Substitutions in a nanobody against a Flavobacteriia single-stranded DNA-binding protein

Target sequence: MSLRNKITLIGRTGKDVEIVQFENGKLAKVSLATSDYYTNALGEKVEETQWHNLVCNGKLADLMEKYVEKGKEIAVEGKVVYRNYDDKEGQKRYITEVRVDQLVLLGSK

Starting nanobody sequence: QVQLVETGGGLVQPGGSLRLSCTASGFTFTVNIWTWYRQAPGKQRELVAVIMSFGEPRNYTDSVRGRFTISRDNTKNMVYLQMNSLKPEDTAVYYCNVHSYDSWGQGTQVTVSS

Computed backbone of the complex, before any changes:
Amino acid sequence: MSLRNKITLIGRTGKDVEIVQFENGKLAKVSLATSDYYTNALGEKVEETQWHNLVCNGKLADLMEKYVEKGKEIAVEGKVVYRNYDDKEGQKRYITEVRVDQLVLLGSK
Amino acid sequence: QVQLVETGGGLVQPGGSLRLSCTASGFTFTVNIWTWYRQAPGKQRELVAVIMSFGEPRNYTDSVRGRFTISRDNTKNMVYLQMNSLKPEDTAVYYCNVHSYDSWGQGTQVTVSS
């Protein structure tokens, strides 16, 4: 496993897992919210939320499909992938994904 | 093949402390998430603590937060669970795990009884 590209996230899923079925396997996609709390220059407590696009396949996709619903708390590690595609209007779109290689289900939900 | 060995359990009075240890073979600790789970008689196995690959962040189930501390020593290939202020409801068999639900050790029994 490469340490040159590694990301660690703990957060809650924003919606149900999307499964994309292929002839030779499946891909699971889910958004993950991570929240940070800090005190700003005015002394106010602030919540900052970041959204991450998680993607996995194989055994991890099966686990996500079976056990991960909207609002589930999970811990993941993986790598960051930057890619693009052309939308239906021909415009180039950029997406950042986390390719998950380790998943831990947190909490009871 | 990953092999997991838990040690450090025992009988202790309420309010006491125990330190559990976990040794694993068959892979390198430096790139794996580690967890502790526990299972009381007649209950499902539940997550207790998690430590991410480089030692942070760490997370705990609410019932043990502030009392238990998970840690790791990558030079010895060991993961620990320091359990303080133990309560009867902490009585269970404790298991360590490496982000896999299909490979478990025998666990170590913790019994908290007056």

The site is mostly β-strand, spanning target residues 8–10, 73–77 and 101–105, with adjoining loops and a helix. Numbering is sequential along each chain, not an antibody scheme. All structures and binding effects here are computed rather than measured. Each candidate is compared with its parent, the best design so far, and substitutions are always in the binder.

The first candidate carries M52F in CDR2, where Met52 lies against target Thr8, Ile10, Ala75 and Glu77. As a result, predicted affinity is lost. No reliable complex emerges, perhaps because a rigid ring cannot follow this surface as flexible methionine does.

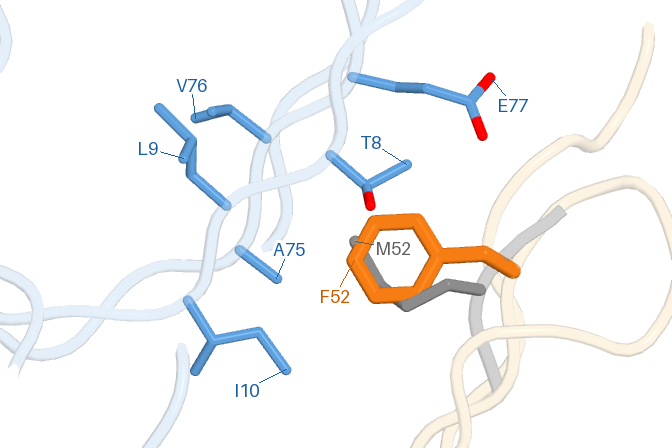
M52F beside target Thr8, Ile10, Ala75 and Glu77, with the old side chain gray, the new one orange and target residues blue. Each close-up shows one of several predicted models, with close polar atoms joined by dashes; only those that persist from model to model count as bonds in the text.

Next come T35V, S53R and Y101F. Thr35 touches target Val104, Ser53 hydrogen-bonds to target Glu77 through side chain and backbone, and Tyr101 contacts target Leu105 and bonds to its backbone. Once these are introduced, the nanobody is predicted to bind far more weakly. Its placement is uncertain, and any of the three lost hydroxyls, or arginine's bulk, could be responsible.

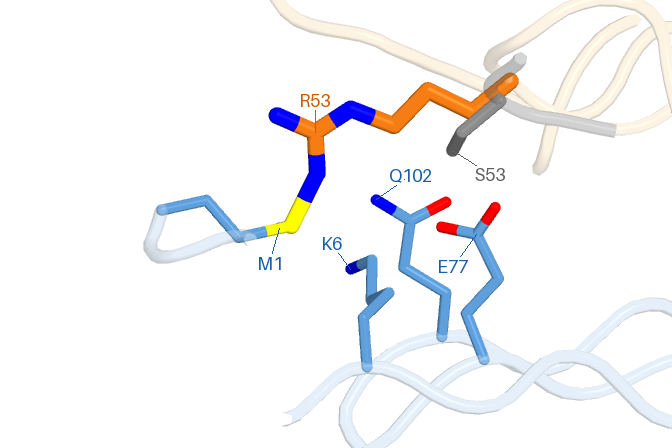
S53R beside target Met1, Lys6, Glu77 and Gln102.

T30S, N32Y and S100Q alter CDR1 and CDR3. Thr30 and Ser100 have no lasting target contact, while Asn32 grazes target Gln102. This candidate is a stronger predicted hit and becomes the parent. Tyr32 rests against Gln102, Gln100 brushes target Asp101 and Gln102, and Ser30 stays clear. The added contact may outweigh the loss of Tyr101's hydrogen bond to Leu105, though no substitution can be credited alone.

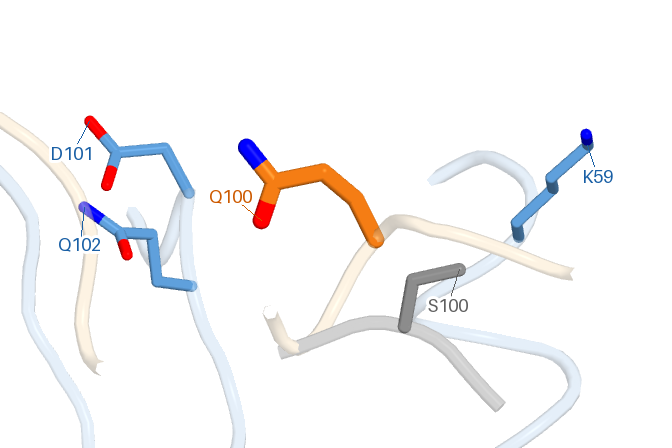
S100Q beside target Lys59, Asp101 and Gln102.

I33L, M52L and Q100L place leucine in each CDR. Ile33 sits against target Glu77, Gln102 and Val104, its backbone bonded to Gln102. Met52 covers the Thr8–Ala75 patch, and Gln100 skims Asp101 and Gln102. In the modelled complex, the combination is strongly affinity-reducing. No dependable binding mode is found, suggesting that hydrophobicity cannot replace shape at one or more of these positions.

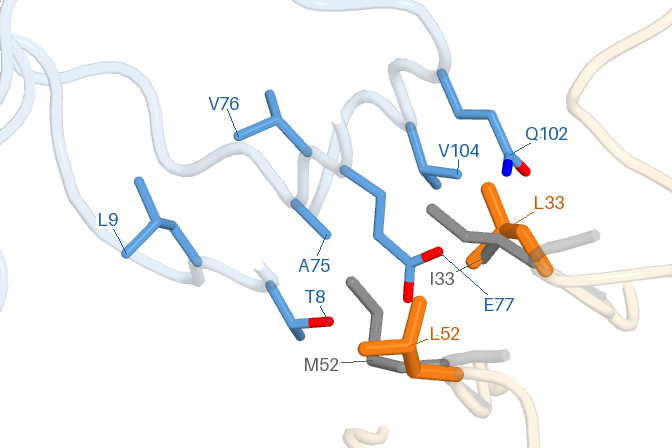
M52L and I33L overlaid on the parent's pose, near target Thr8, Ala75, Glu77 and Val104.

Another candidate combines V31Y, V50F and S53Y. Val31 touches target Met1 and bonds through its backbone to Gln102, Val50 meets target Val104 and Leu106, and Ser53 holds Glu77. As a result of these substitutions, much predicted affinity is lost. The model cannot place the nanobody with confidence, plausibly because the rings crowd spaces that held small side chains.

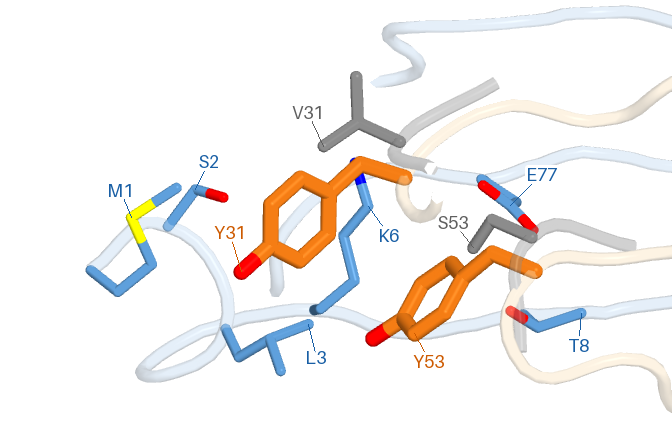
V31Y and S53Y beside target Met1, Leu3, Lys6 and Glu77.

S53N alone changes the serine bonded to target Glu77. Once it is introduced, the nanobody becomes a far weaker predicted binder, with no trustworthy pose. Asparagine can also donate hydrogen bonds, so the position probably depends on serine's size and geometry as well as its polarity.

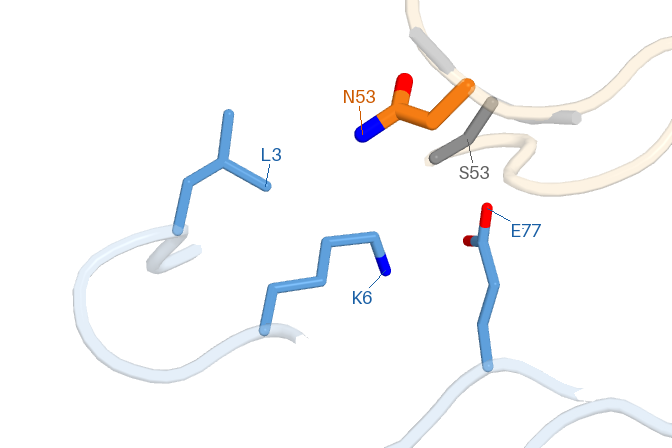
S53N overlaid on the parent's pose, near target Leu3, Lys6 and Glu77.

H99A shortens CDR3's His99, which in this parent only grazes target Leu103 and Val104. The candidate is a stronger predicted hit and is carried forward. Ala99 lightly touches the same residues and Gln102. These contacts hardly explain the gain, though removing the ring may let CDR3 settle against the strand.

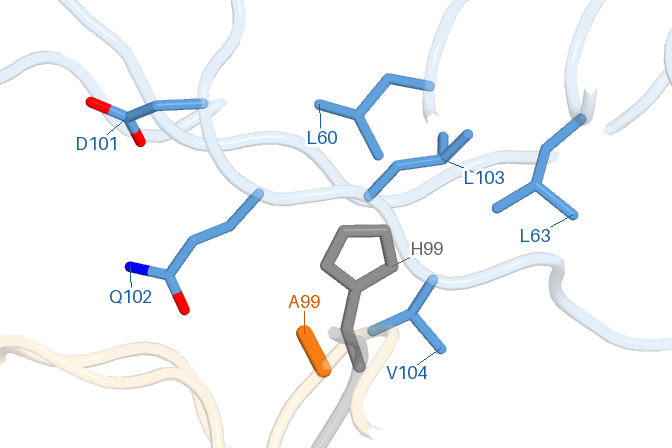
H99A beside target Gln102, Leu103 and Val104.

I33K, N59L and D102L follow. Ile33 lies on target Glu77, Gln102 and Val104, Asn59 brushes target Ile10, Glu73 and Leu106, and binder Asp102 forms a salt bridge with target Lys59. The set is predicted to be strongly affinity-reducing, and yields no reliable complex. Putting a charge into a packed position and removing the salt bridge are both plausible costs.

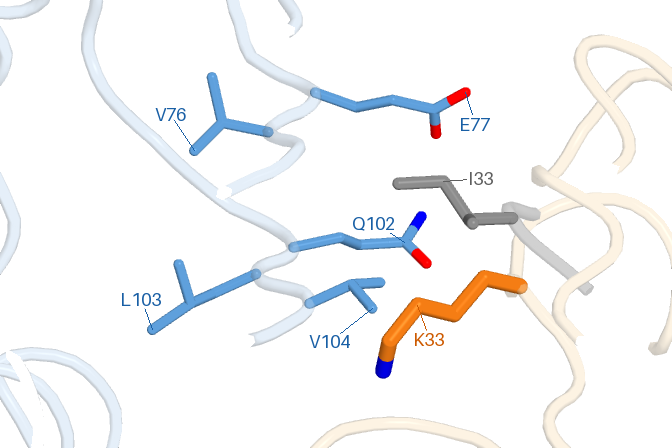
I33K beside target Glu77, Gln102 and Val104.

V31D, W34M and F54I span CDR1 and CDR2. Val31 touches target Met1 and Leu3, with backbone bonds to Lys6 and Gln102. Trp34 has no lasting target contact, and Phe54 leans on Lys6. Predicted affinity is gained, making this the parent. Asp31 keeps Met1 and the backbone bonds, while Met34 and Ile54 stay off the target. Binder Tyr32 shifts from Met1 to Gln102, Val50 moves from Val104 to Leu106, and Ile33 adds target Val76. The loops may seat better, or aspartate may suit nearby Lys6, but the effects cannot be separated.

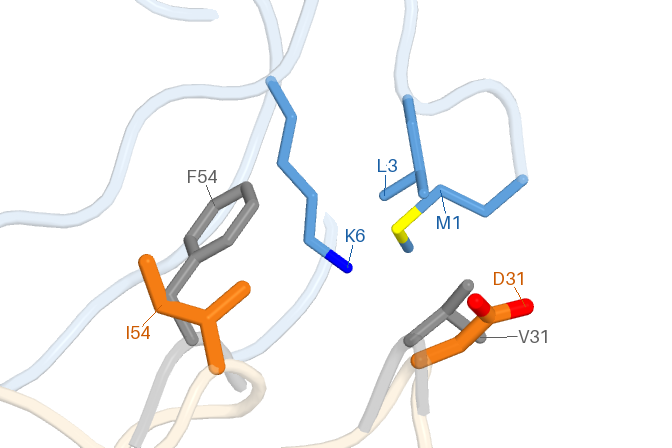
V31D and F54I beside target Met1, Leu3 and Lys6.

The next candidate has D31P, V50I and P57L, whose original residues touch target Met1, Leu106 and Ile10 respectively. Once these are introduced, the nanobody becomes a far weaker predicted binder. Those contacts and position 31's backbone bonds survive, Ile50 adds Val104, and Tyr32 regains Met1. However, Ile33 loses Val76 and Ser53 loses a hydrogen bond it makes to Lys6 in the parent. Adding one proline and removing another may distort the loops.

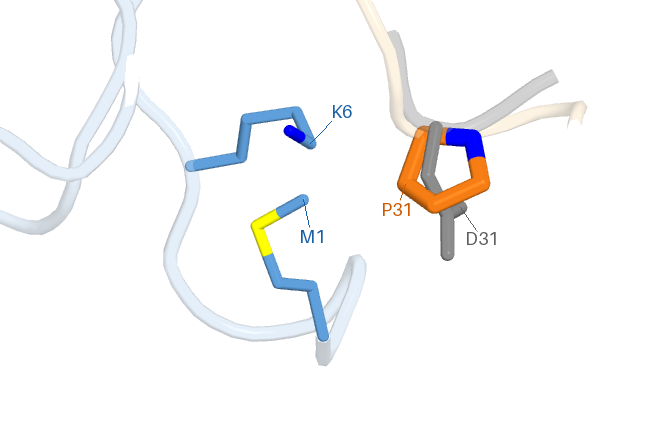
D31P beside target Met1 and Lys6.

S53F, N59D and A99R replace the serine bonded to target Lys6 and Glu77, the asparagine against Leu106 and the alanine against Gln102. This is a much weaker predicted hit, with no settled pose. Added bulk at 53 and 99 is a likely cause, in keeping with S53N and H99A.

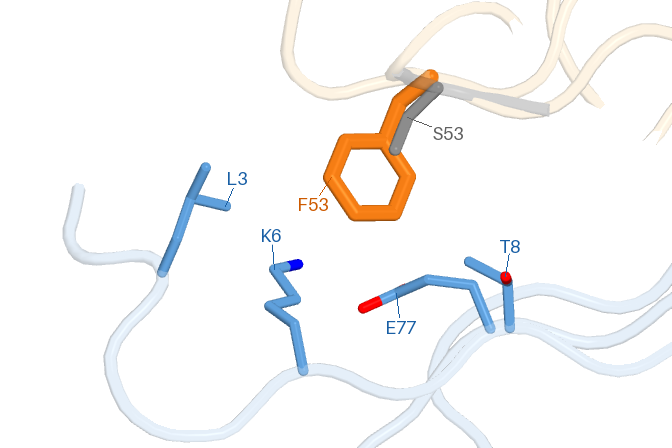
S53F beside target Leu3, Lys6, Thr8 and Glu77.

I33T alone changes the residue nestled among target Val76, Glu77, Gln102 and Val104. In the modelled complex, it is strongly affinity-reducing. Thr33 keeps the backbone bond to Gln102 and gains a hydrogen bond to Glu77, but gives up isoleucine's packing. Binder Val50 and Met52 pick up Val104 and Val76, yet neither this nor the new bond appears to repay the lost nonpolar contact.

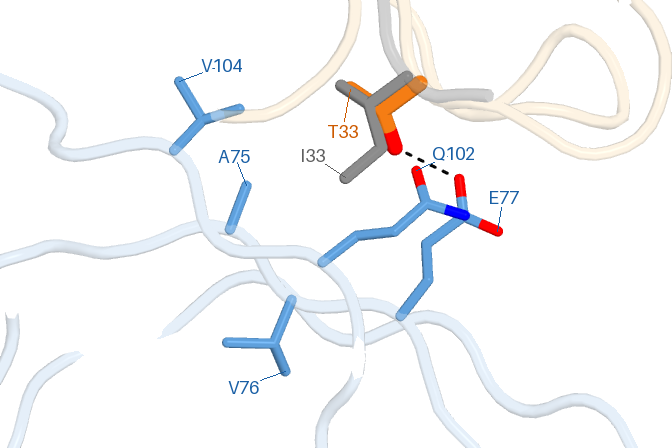
I33T beside target Val76, Glu77, Gln102 and Val104.

D31N, S53G and N59R alter the aspartate on target Met1, the serine bonded to Lys6 and Glu77, and the asparagine on Leu106. As a result, predicted affinity falls sharply. Arg59 keeps Leu106, adds Ile10 and forms a salt bridge with target Glu73. Asn31 and Gly53 retain their backbone bonds, but the Met1 contact and serine's side-chain bonds disappear, and these losses may outweigh the new bridge.

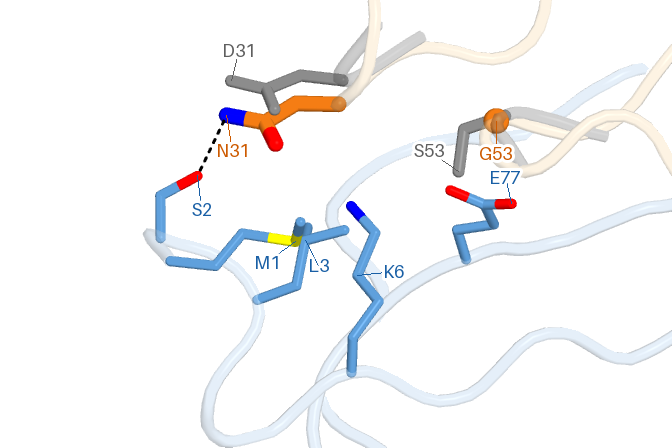
D31N and S53G beside target Met1, Lys6 and Glu77.

I33H, M52R and D102Q change the two hydrophobic residues flanking target Glu77 and the aspartate paired with target Lys59. With these in place, the nanobody is expected to bind far more weakly. No credible complex forms, possibly because polar groups fit poorly where Ile33 and Met52 packed, or because the salt bridge is missed.

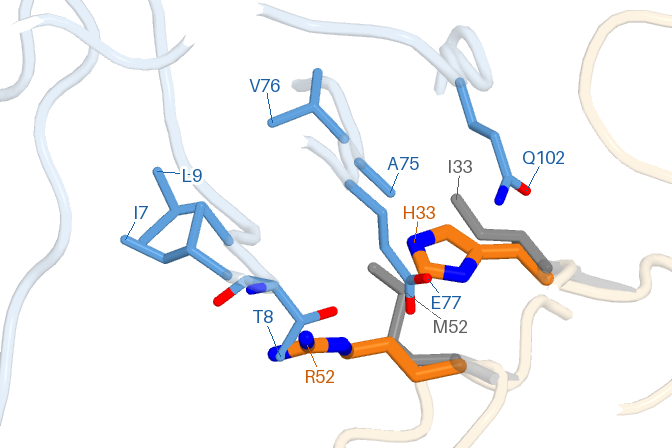
M52R and I33H overlaid on the parent's pose, near target Thr8, Ala75, Val76 and Glu77.

Y32F, S53G and D102L affect the ring on target Gln102, the serine bonded to Lys6 and Glu77, and the partner of Lys59. The candidate is a weaker predicted hit. Phe32 still meets Gln102, but Gly53 keeps only its backbone bond and Leu102 leaves the target. Binder Val50 gains Val104, and Gln100 gains a backbone-to-backbone bond with target Leu103. The lost polar side-chain contacts probably matter more.

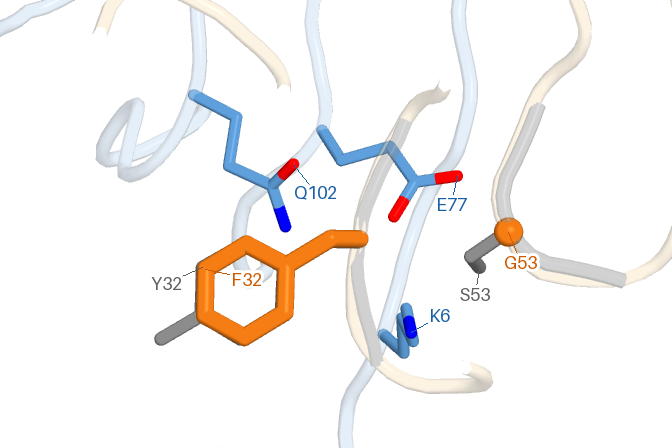
S53G and Y32F beside target Lys6, Glu77 and Gln102.

D31F, I33E and S53Q replace the aspartate on target Met1, the isoleucine packed beside Glu77 and the serine bonded to it. The combination is predicted to be strongly affinity-reducing and leaves the pose unresolved. Glu33 could repel Glu77, and the other two side chains may be too large.

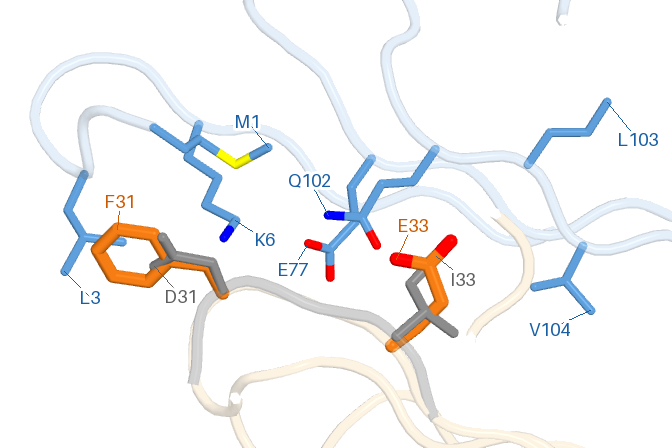
D31F, I33E and S53Q overlaid on the parent's pose, near target Met1, Lys6, Glu77 and Gln102.

The best design carries T30S, V31D, N32Y, W34M, F54I, H99A and S100Q. It is predicted to bind far better than the start, with a confidently modelled interface.

Final sequence: QVQLVETGGGLVQPGGSLRLSCTASGFTFSDYIMTWYRQAPGKQRELVAVIMSIGEPRNYTDSVRGRFTISRDNTKNMVYLQMNSLKPEDTAVYYCNVAQYDSWGQGTQVTVSS

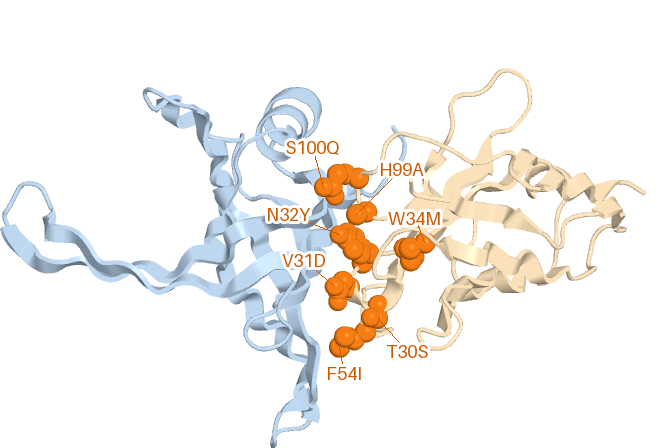
The final complex, with the target pale blue, the binder pale orange and side chains that differ from the start as orange spheres.

The predictions favor a nonpolar center with closely fitted polar contacts around it. Single substitutions give the clearest guidance: isoleucine at 33 against target Val76, Glu77, Gln102 and Val104; flexible methionine at 52 over Thr8, Ile10 and Ala75; serine at 53 bonded to Lys6 and Glu77; and small alanine at 99.

Support for the rest is less direct. The backbones of binder Asp31 and Ile33 bond to target Gln102, and Tyr32 rests against it. Binder Thr35, Leu47, Val50 and Asn59 cover the hydrophobic Val104–Leu106 patch, and Pro57 meets Ile10. In the final model, binder Gln100 lies against target Leu60 and Leu63 and bonds to the Leu103 backbone, while binder Asp102 pairs with target Lys59.

The predictions argue against polar residues at 33, a rigid ring at 52, anything larger than serine at 53 and, more tentatively, bulk at 99 or loss of the charge at 102. They give no support to trading established packing or hydrogen bonds for a new polar contact.